# Substitutions at the interface of a CheW minibinder

The starting design is a 94-residue minibinder that rests a helix, a loop and a strand against CheW from Cyanophyceae. All structures and outcomes here are computed, and nothing has been measured.

Target sequence: MLILLFYAGKDLYAIEGTHIVEVIPRVSLRKVQHVPEYMAGLFNYRGIILPVIDLCHLIQGTPSRSYLSTRIIIVKHPRQNESLKYLGLMAERVTETLSVSNADIKDSSIRVEDAPYLSGTIVDEKRIIQCIELERLFSDERYACLLMVE

Starting binder: GVSLKEFEKILDEILKNLDKPPAKVTFKKDGKTYTVAVDMKPYDPKSPAFIFFNFTDGKLYDLSIFDENGNEIYEDFLLSKEELEEGLRQALLN

Predicted structure:
């Protein structure tokens, strides 16, 4: 399977390519008031207004830095409500994709209550890659504000 | 930061030397010497590694800036040409 790599601070993360539509450069976002700080804003993606989550802010607690490789990953929302199809994930230093097998993903024996979207790890030569399970991110009630854009 | 004239010289020198990567240029800012290094690699747009990157034209750039002690004070990678030029503008003019 394909995974897309990105950084949050010094740590390397991945999301599964099955959810990904494309990576785009940064775009200007319209700020939204009265939402969690990791809600980076809204923008018009090809005629669809979609919300953007700052993954670096969500994971490390501080906004994404303005690297040139800070980009927006467009993903398909799991189909729970027919009115919500896509959202954006802002991440630092979005790099390349890797091809990995399920056998390369090691389950964690420790689950973090405040970060249920963290899943298994991959050791790629000398790198430790933390996988993110997007389905858990989208289904968690703490992130329900992601479903408010209709 | 350096003047606009000096920035354009540095950019031009880097672009001329991309056929022999890494292209390197030194410059002075506030009495200190810095080195810009730019690498360029072509890629197959059909490669799975770049399947999601629709905003490039088959070339990607890595940008590094080193201080006079050889410390890397800036690094970015997998940049489009437009992103590379913006990065140089930010680092050199500001």
């Amino acid at each position: 399977m394909l995974i897309l790599l990105f950084y949050a601070g010094k740590d390397l993360y991945a999301i599964e390519g099955t959810h990904i539509v494309e990576v785009i450069p940064r775009v200007s976002l319209r700020k939204v008031q009265h939402v969690p700080e990791y809600m980076a804003g809204l923008f018009n993606y090809r005629g669809i207004i979609l919300p953007v989550i700052d993954l670096c802010h969500l994971i490390q607690g501080t906004p994404s830095r303005s690297y040139l490789s800070t980009r927006i990953i467009i993903v398909k929302h799991p189909r729970q409500n027919e009115s919500l199809k896509y959202l954006g994930l802002m991440a630092e230093r979005v790099t390349e994709t890797l091809s990995v097998s399920n056998a390369d993903i090691k389950d964690s024996s420790i689950r973090v209550e405040d970060a249920p979207y963290l899943s298994g790890t991959i050791v790629d030569e000398k790198r430790i890659i933390q996988c993110i399970e997007l389905e858990r991110l989208f289904s968690d009630e703490r992130y329900a504000c992601l479903l408010m854009v209709e | 930061g350096v003047s606009l004239k000096e920035f354009e010289k540095i950019l031009d020198e880097i672009l001329k030397n991309l056929d022999k990567p890494p292209a390197k240029v030194t410059f002075k800012k506030d009495g200190k010497t810095y080195t810009v290094a730019v690498d360029m690699k072509p890629y197959d747009p059909k490669s799975p590694a770049f399947i999601f990157f629709n905003f490039t034209d088959g070339k990607l750039y890595d940008l590094s800036i080193f201080d006079e002690n050889g410390n890397e004070i800036y690094e970015d990678f997998l940049l489009s040409k437009e992103e590379l030029e913006e990065g140089l503008r930010q680092a050199l003019l500001n």

The binder's second helix makes backbone hydrogen bonds to target Thr97 and Val23, and together with the following loop it presents Phe52, Phe53 and Phe55 to the surface around target residues 20 to 25. On the binder's fourth strand, Asp76 hydrogen-bonds to the target loop at Leu68 and Ser69, while Phe77 lies against target Arg93 and Thr95. From the third helix, Glu83 forms a salt bridge with target Arg71.

Each design carries substitutions in the binder and is compared with the parent sequence, meaning the best one so far.

## F77W

Phe77, on the fourth strand, contacts target Arg93 and Thr95. In the F77W variant, binding is predicted to be stronger than in the starting design.

Trp77 keeps those partners, reaches target Tyr7 and makes a backbone hydrogen bond to target Arg71. The larger indole probably covers this patch more fully, although the backbone bonds from Ala49 and Leu78 are lost. F77W enters the parent sequence.

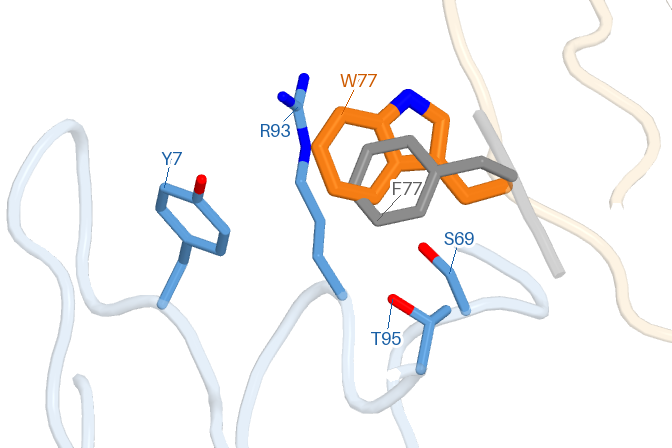
F77W beside target Tyr7, Ser69, Arg93 and Thr95, with the old side chain gray, the new one orange and target residues blue. Dashes in these pictures mark polar contacts in a single prediction; some don't hold up in repeat predictions, and the text doesn't count them.

## A49N and E72V

Ala49, in the second helix, only grazes target Thr97, and the loop residue Glu72 has no steady partner on the target. Predicted affinity following A49N and E72V turns out about unchanged.

Asn49 bonds to target Thr97 backbone to backbone, which requires no amide side chain, and Val72 makes no lasting contact. Gains and losses elsewhere may cancel, and the parent sequence stays.

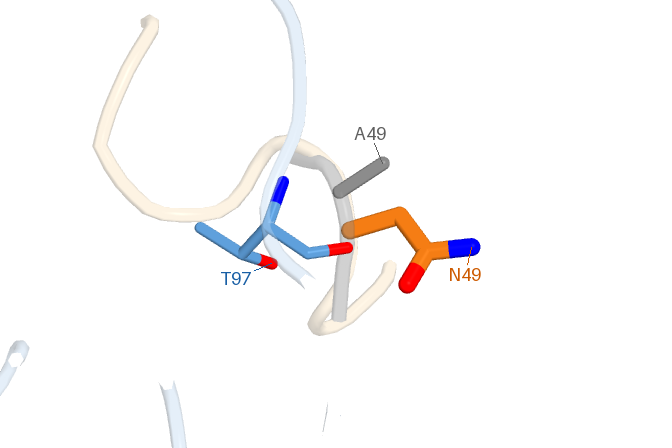
A49N beside target Thr97.

## A49N

Here the lightly contacting Ala49 is replaced on its own. In the model, A49N appears to impair binding.

Asn49 again bonds to target Thr97 through its backbone, while binder Tyr43 loses its hydrogen bond to target Thr95. The amide may add bulk without finding a partner, but the contacts do not explain the difference from the previous design. The substitution is set aside.

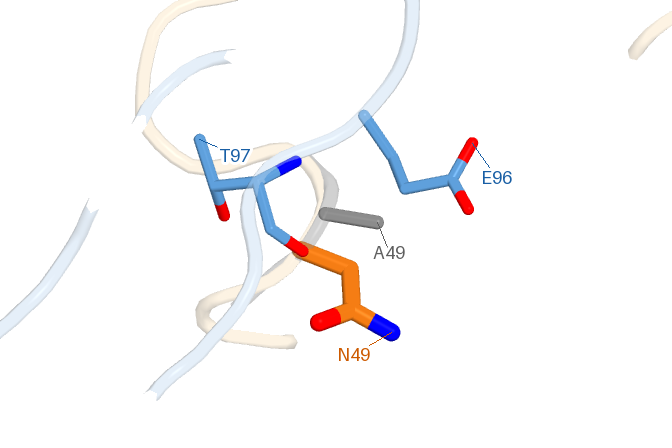
A49N beside target Glu96 and Thr97.

## P48R and Y74F

Pro48, in the second helix, touches target Leu2, and Tyr74, on the fourth strand, lies against target Tyr67. With P48R and Y74F, affinity is expected to increase.

Both contacts survive, and the Arg48 backbone and neighboring Ser47 now hydrogen-bond to target Thr97. Removing proline may let this segment settle more comfortably, and the ring at 74 keeps its contact without a hydroxyl. Neither substitution can be credited separately, and both join the parent sequence.

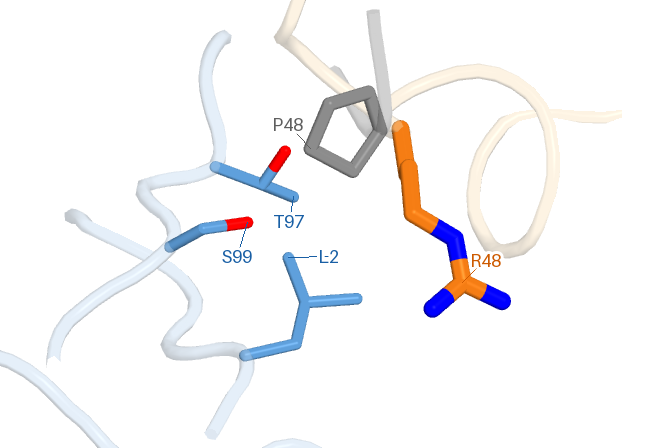
P48R beside target Leu2, Thr97 and Ser99.

## F52L and D76N

Phe52 sits among target Leu2, Gly17, Ile20 and Thr97, with its backbone bonded to target Val23. Asp76 contacts target Tyr67 and hydrogen-bonds to Leu68 and Ser69 in the same loop. With F52L and D76N, predicted affinity falls far below that of the parent sequence.

No reliable binding mode emerges, and the pair is dropped. Leucine offers less surface than phenylalanine, and a neutral amide accepts backbone hydrogen bonds less strongly than a carboxylate, so either could be responsible.

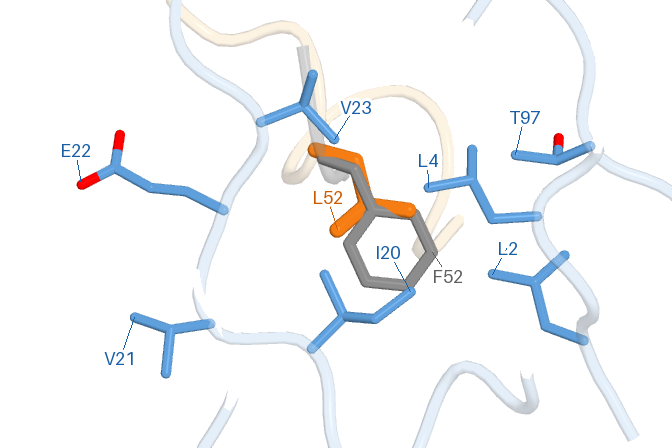
F52L beside target Leu2, Leu4, Ile20, Val21, Glu22, Val23 and Thr97.

## R48P and W77F

Arg48 contacts target Leu2 and Thr97, while Trp77 covers target Tyr7, Arg93 and Thr95. Reverting both through R48P and W77F seems to hurt predicted binding badly.

The complex becomes too uncertain to read. The loss fits the earlier gains, but its size is unexplained, since this sequence differs from the start only by Y74F. Arg48 and Trp77 stay.

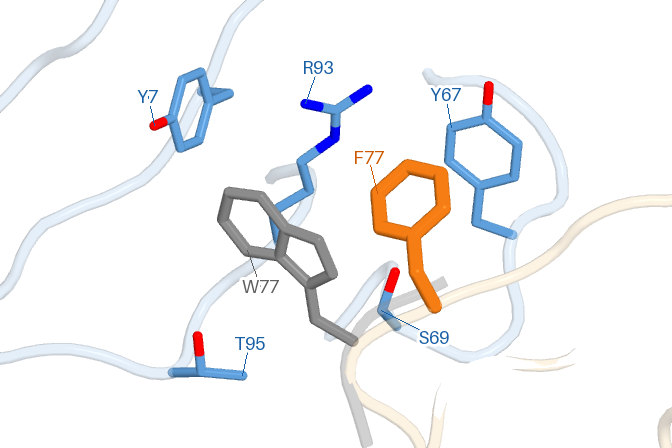
W77F beside target Tyr7, Tyr67, Ser69, Arg93 and Thr95.

## A49P and L78F

The Ala49 backbone bonds to target Thr97, and Leu78, on the fourth strand, touches target Leu68. In the A49P and L78F variant, binding is predicted to be much weaker than in the parent sequence.

The model cannot place the binder with confidence. Proline lacks a backbone NH and may distort the helix, while phenylalanine could crowd the target loop. Neither is kept.

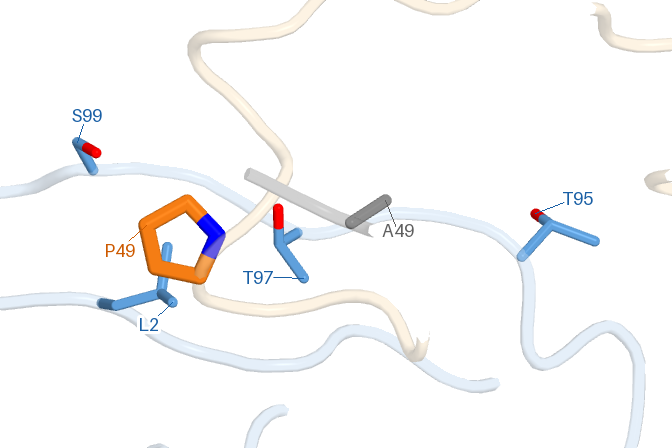
A49P laid onto the parent's pose, beside target Leu2, Thr95, Thr97 and Ser99.

## A49P and E83D

This design changes Ala49, next to target Thr97, together with Glu83, the salt-bridge partner of target Arg71. Computed affinity following A49P and E83D turns out far lower.

Again the docking is unreliable, and the pair is discarded. Proline at 49 is common to both losses, but the shorter aspartate may also struggle to reach the arginine.

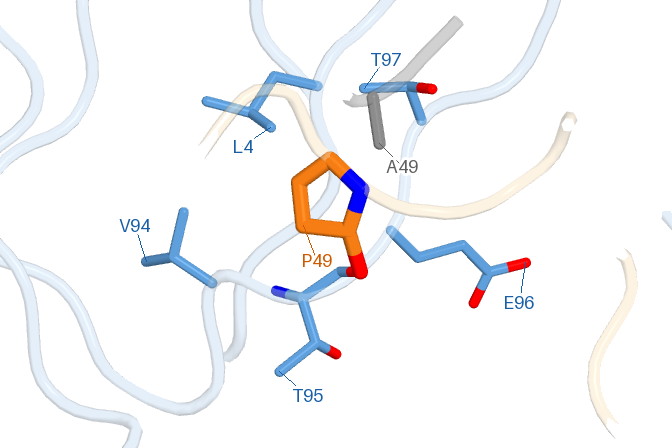
A49P beside target Leu4, Val94, Thr95, Glu96 and Thr97.

## L60Q and E83L

Leu60, on the third strand, touches target Thr95, and Glu83 pairs with target Arg71. L60Q with E83L appears to impair modelled binding severely.

There is no trustworthy interface to inspect. Leucine cannot form the salt bridge, a plausible cause, although glutamine also makes a nonpolar contact polar. The parent sequence is unchanged.

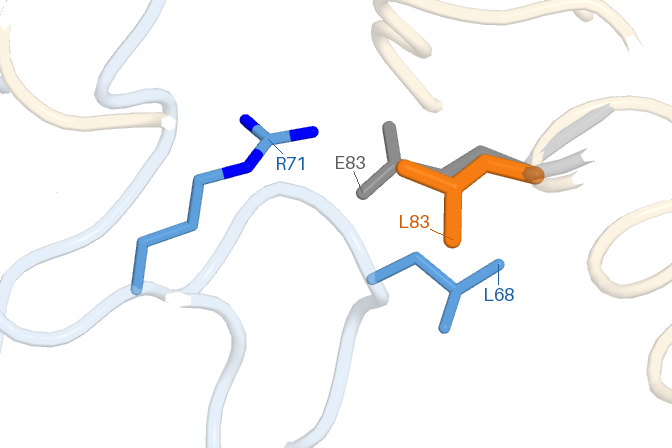
E83L laid onto the parent's pose, beside target Leu68 and Arg71.

## Y43E and G87A

Tyr43, in a loop, hydrogen-bonds to the backbone of target Thr95, and Gly87, in the third helix, just brushes target Leu68. With Y43E and G87A, affinity is expected to drop sharply.

No convincing arrangement is found, so neither is retained. Glutamate replaces a long aromatic hydrogen-bond donor with a charged acceptor, and even a methyl group at 87 might crowd the packing nearby.

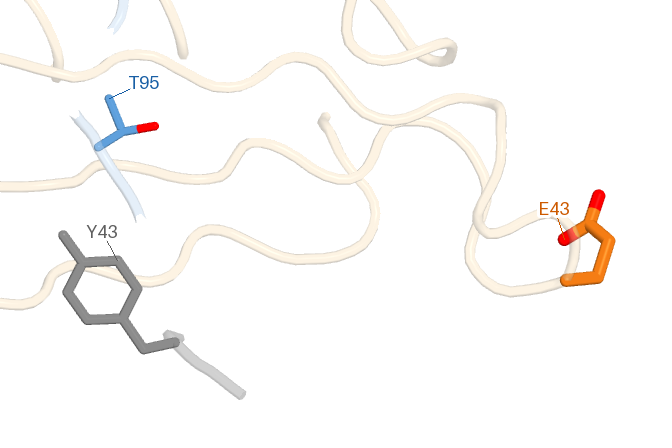
Y43E laid onto the parent's pose, beside target Thr95.

## A49N and L60G

Ala49 bonds to target Thr97 through its backbone, and Leu60 rests against target Thr95. With A49N and L60G, predicted affinity rises above that of the parent sequence.

The Asn49 side chain now hydrogen-bonds to the target backbone at Thr95 and Thr97, and to the Thr97 hydroxyl. Gly60 has no steady contact, and binder Tyr43, Ser47 and Glu75 lose polar interactions. Removing the leucine may give the amide room that it lacked earlier. That remains an inference, because L60G is not tested alone and the parent has since acquired Arg48 and Phe74. Both substitutions are carried forward.

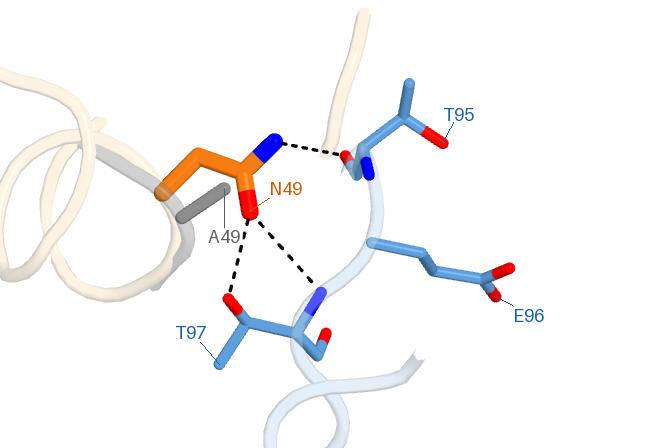
A49N beside target Thr95, Glu96 and Thr97.

## F55R and E75R

Phe55, in the loop after the second helix, covers target Ile24, Pro25 and Arg71, whereas Glu75 only skims target Tyr67. Introducing F55R and E75R seems to hurt predicted binding greatly.

Arg55 makes no stable contact, and Arg75 remains marginal. The likely costs are the lost hydrophobic packing and added positive charge near target Arg71 and Arg93. The pair is dropped.

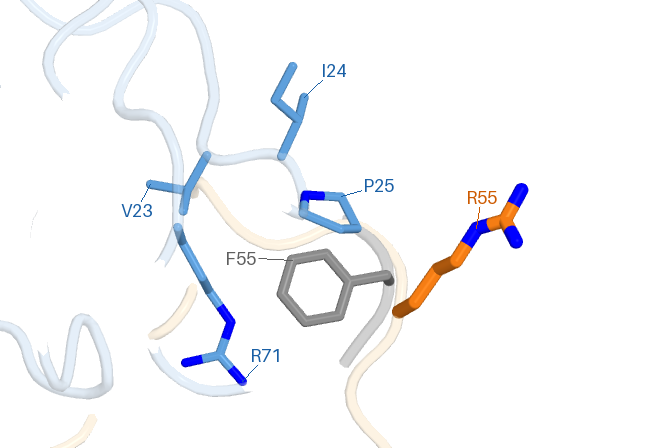
F55R beside target Val23, Ile24, Pro25 and Arg71.

## R48S and F55K

Arg48 now only grazes target Thr97 and Ser99, while Phe55 lies over target Ile24, Pro25 and Arg71. In the R48S and F55K variant, binding is predicted to be weaker than in the parent sequence.

Neither new residue holds a contact, and binder Asn54 loses its hydrogen bond to target Glu22. New bonds from Ser47 to target Thr97 may soften the loss. Lysine, like arginine, seems a poor substitute for the ring, and the parent sequence stands.

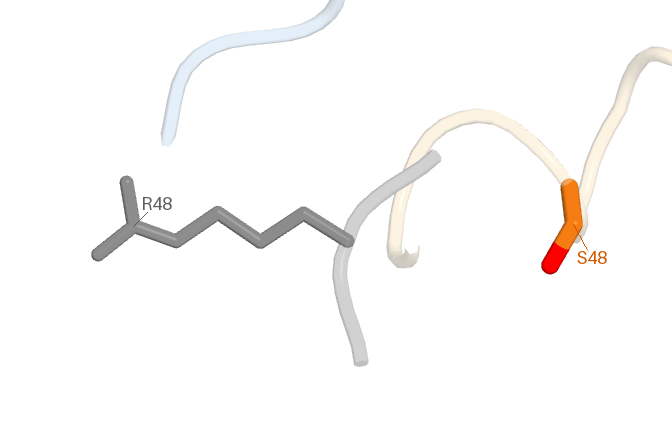
R48S, with the parent binder laid onto the new pose and no target residue close enough to draw.

## E83D

This design shortens Glu83, the partner of target Arg71, by one methylene. Predicted affinity following E83D turns out much lower.

The binder no longer has a well-defined position. Because the charge is preserved and nothing else changes, reach is the likely problem, though aspartate is also a poorer helix former. Glu83 stays.

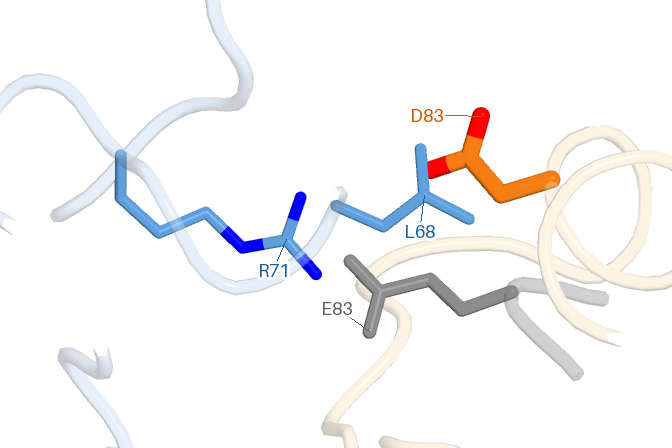
E83D beside target Leu68 and Arg71.

## L79H

Leu79, just beyond the fourth strand, nestles against target Arg71 and Thr95. In the model, L79H appears to impair binding substantially.

His79 hydrogen-bonds to both target residues, but Asn49 loses its bond to the Thr95 backbone. The histidine may compete with the asparagine, and burying a polar ring may cost more than its hydrogen bonds return. Leucine is retained.

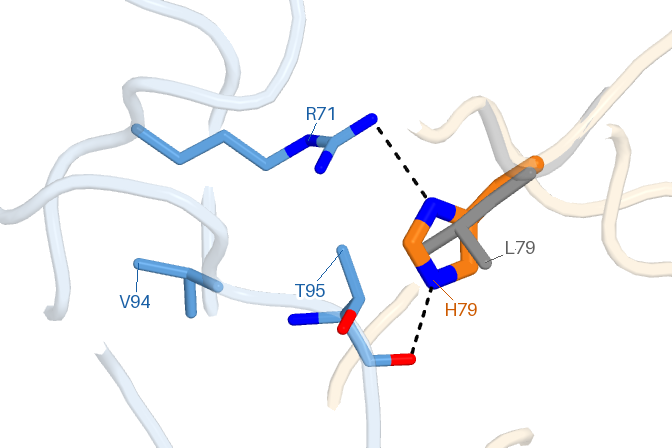
L79H beside target Arg71, Val94 and Thr95.

## F55Q and D76N

Phe55 covers target Ile24, Pro25 and Arg71, and Asp76 grips the target loop from Tyr67 to Ser69. With F55Q and D76N, affinity is expected to decrease steeply.

The predicted complex is unreliable, and the pair is set aside. Both positions have featured in earlier losses, so the missing ring and the missing charge are each plausible causes.

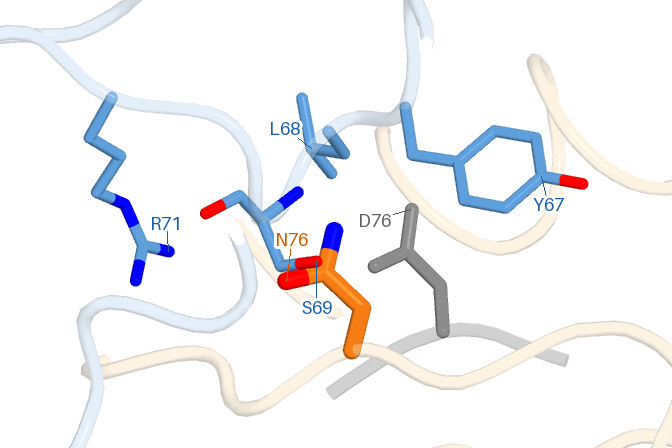
D76N beside target Tyr67, Leu68, Ser69 and Arg71.

## N49A and G87A

Asn49 hydrogen-bonds to target Thr95 and Thr97, and Gly87 lightly touches target Leu68. With N49A and G87A, computed affinity is far below that of the parent sequence.

Ala49 manages only a backbone bond to target Thr97. Ala87 gains nothing, and nearby Gln90 loses contact with target Leu68. The missing amide probably matters, but G87A also appears in an earlier loss. Neither is kept.

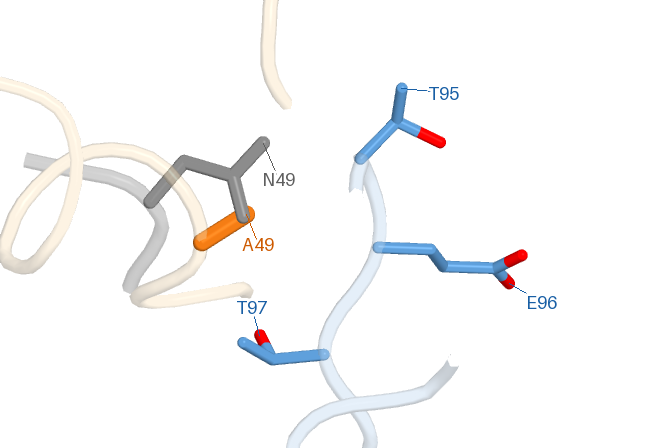
N49A beside target Thr95, Glu96 and Thr97.

## E83D and Q90R

In the third helix, Glu83 pairs with target Arg71 and Gln90 rests against target Leu68. Combining E83D and Q90R seems to hurt predicted binding severely.

The model settles on no dependable complex. E83D alone does the same, so we learn only that Arg90 does not rescue it. The parent sequence is unchanged.

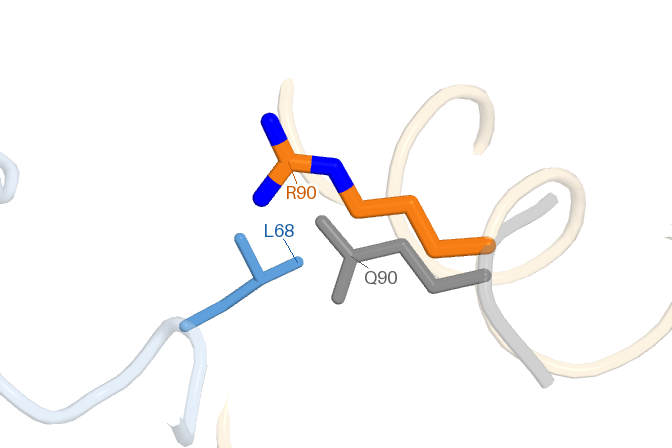
Q90R laid onto the parent's pose, beside target Leu68.

## The final design

The best design carries P48R, A49N, L60G, Y74F and F77W. Its interface is confidently modelled, and it is predicted to bind far better than the start.

Final binder: GVSLKEFEKILDEILKNLDKPPAKVTFKKDGKTYTVAVDMKPYDPKSRNFIFFNFTDGKGYDLSIFDENGNEIFEDWLLSKEELEEGLRQALLN

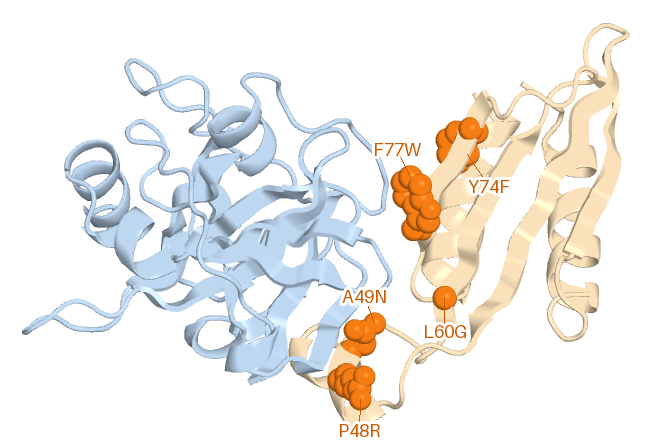
The final complex, with the target pale blue, the binder pale orange and side chains that differ from the start as orange spheres.

## What this target wants from a binder

The predictions favor an aromatic face, with binder Phe52 near target Ile20, Phe53 against target Leu4, Val23 and Val94, and Phe55 over target Ile24 and Pro25. Single substitutions support tryptophan at 77 beside target Arg93, leucine at 79 against target Arg71 and Thr95, and a full-length glutamate at 83 for the salt bridge to target Arg71.

The favored polar contacts often involve exposed target backbone, with binder Asp76 at the Leu68–Ser69 loop and Asn49 at Thr95 and Thr97. The asparagine depends on context, appearing in a gain only alongside Gly60.

The predictions argue most directly against aspartate at 83 and histidine at 79. On evidence from paired substitutions only, they also disfavor polar or charged residues at 55, asparagine at 76, proline at 49 and alanine at 87.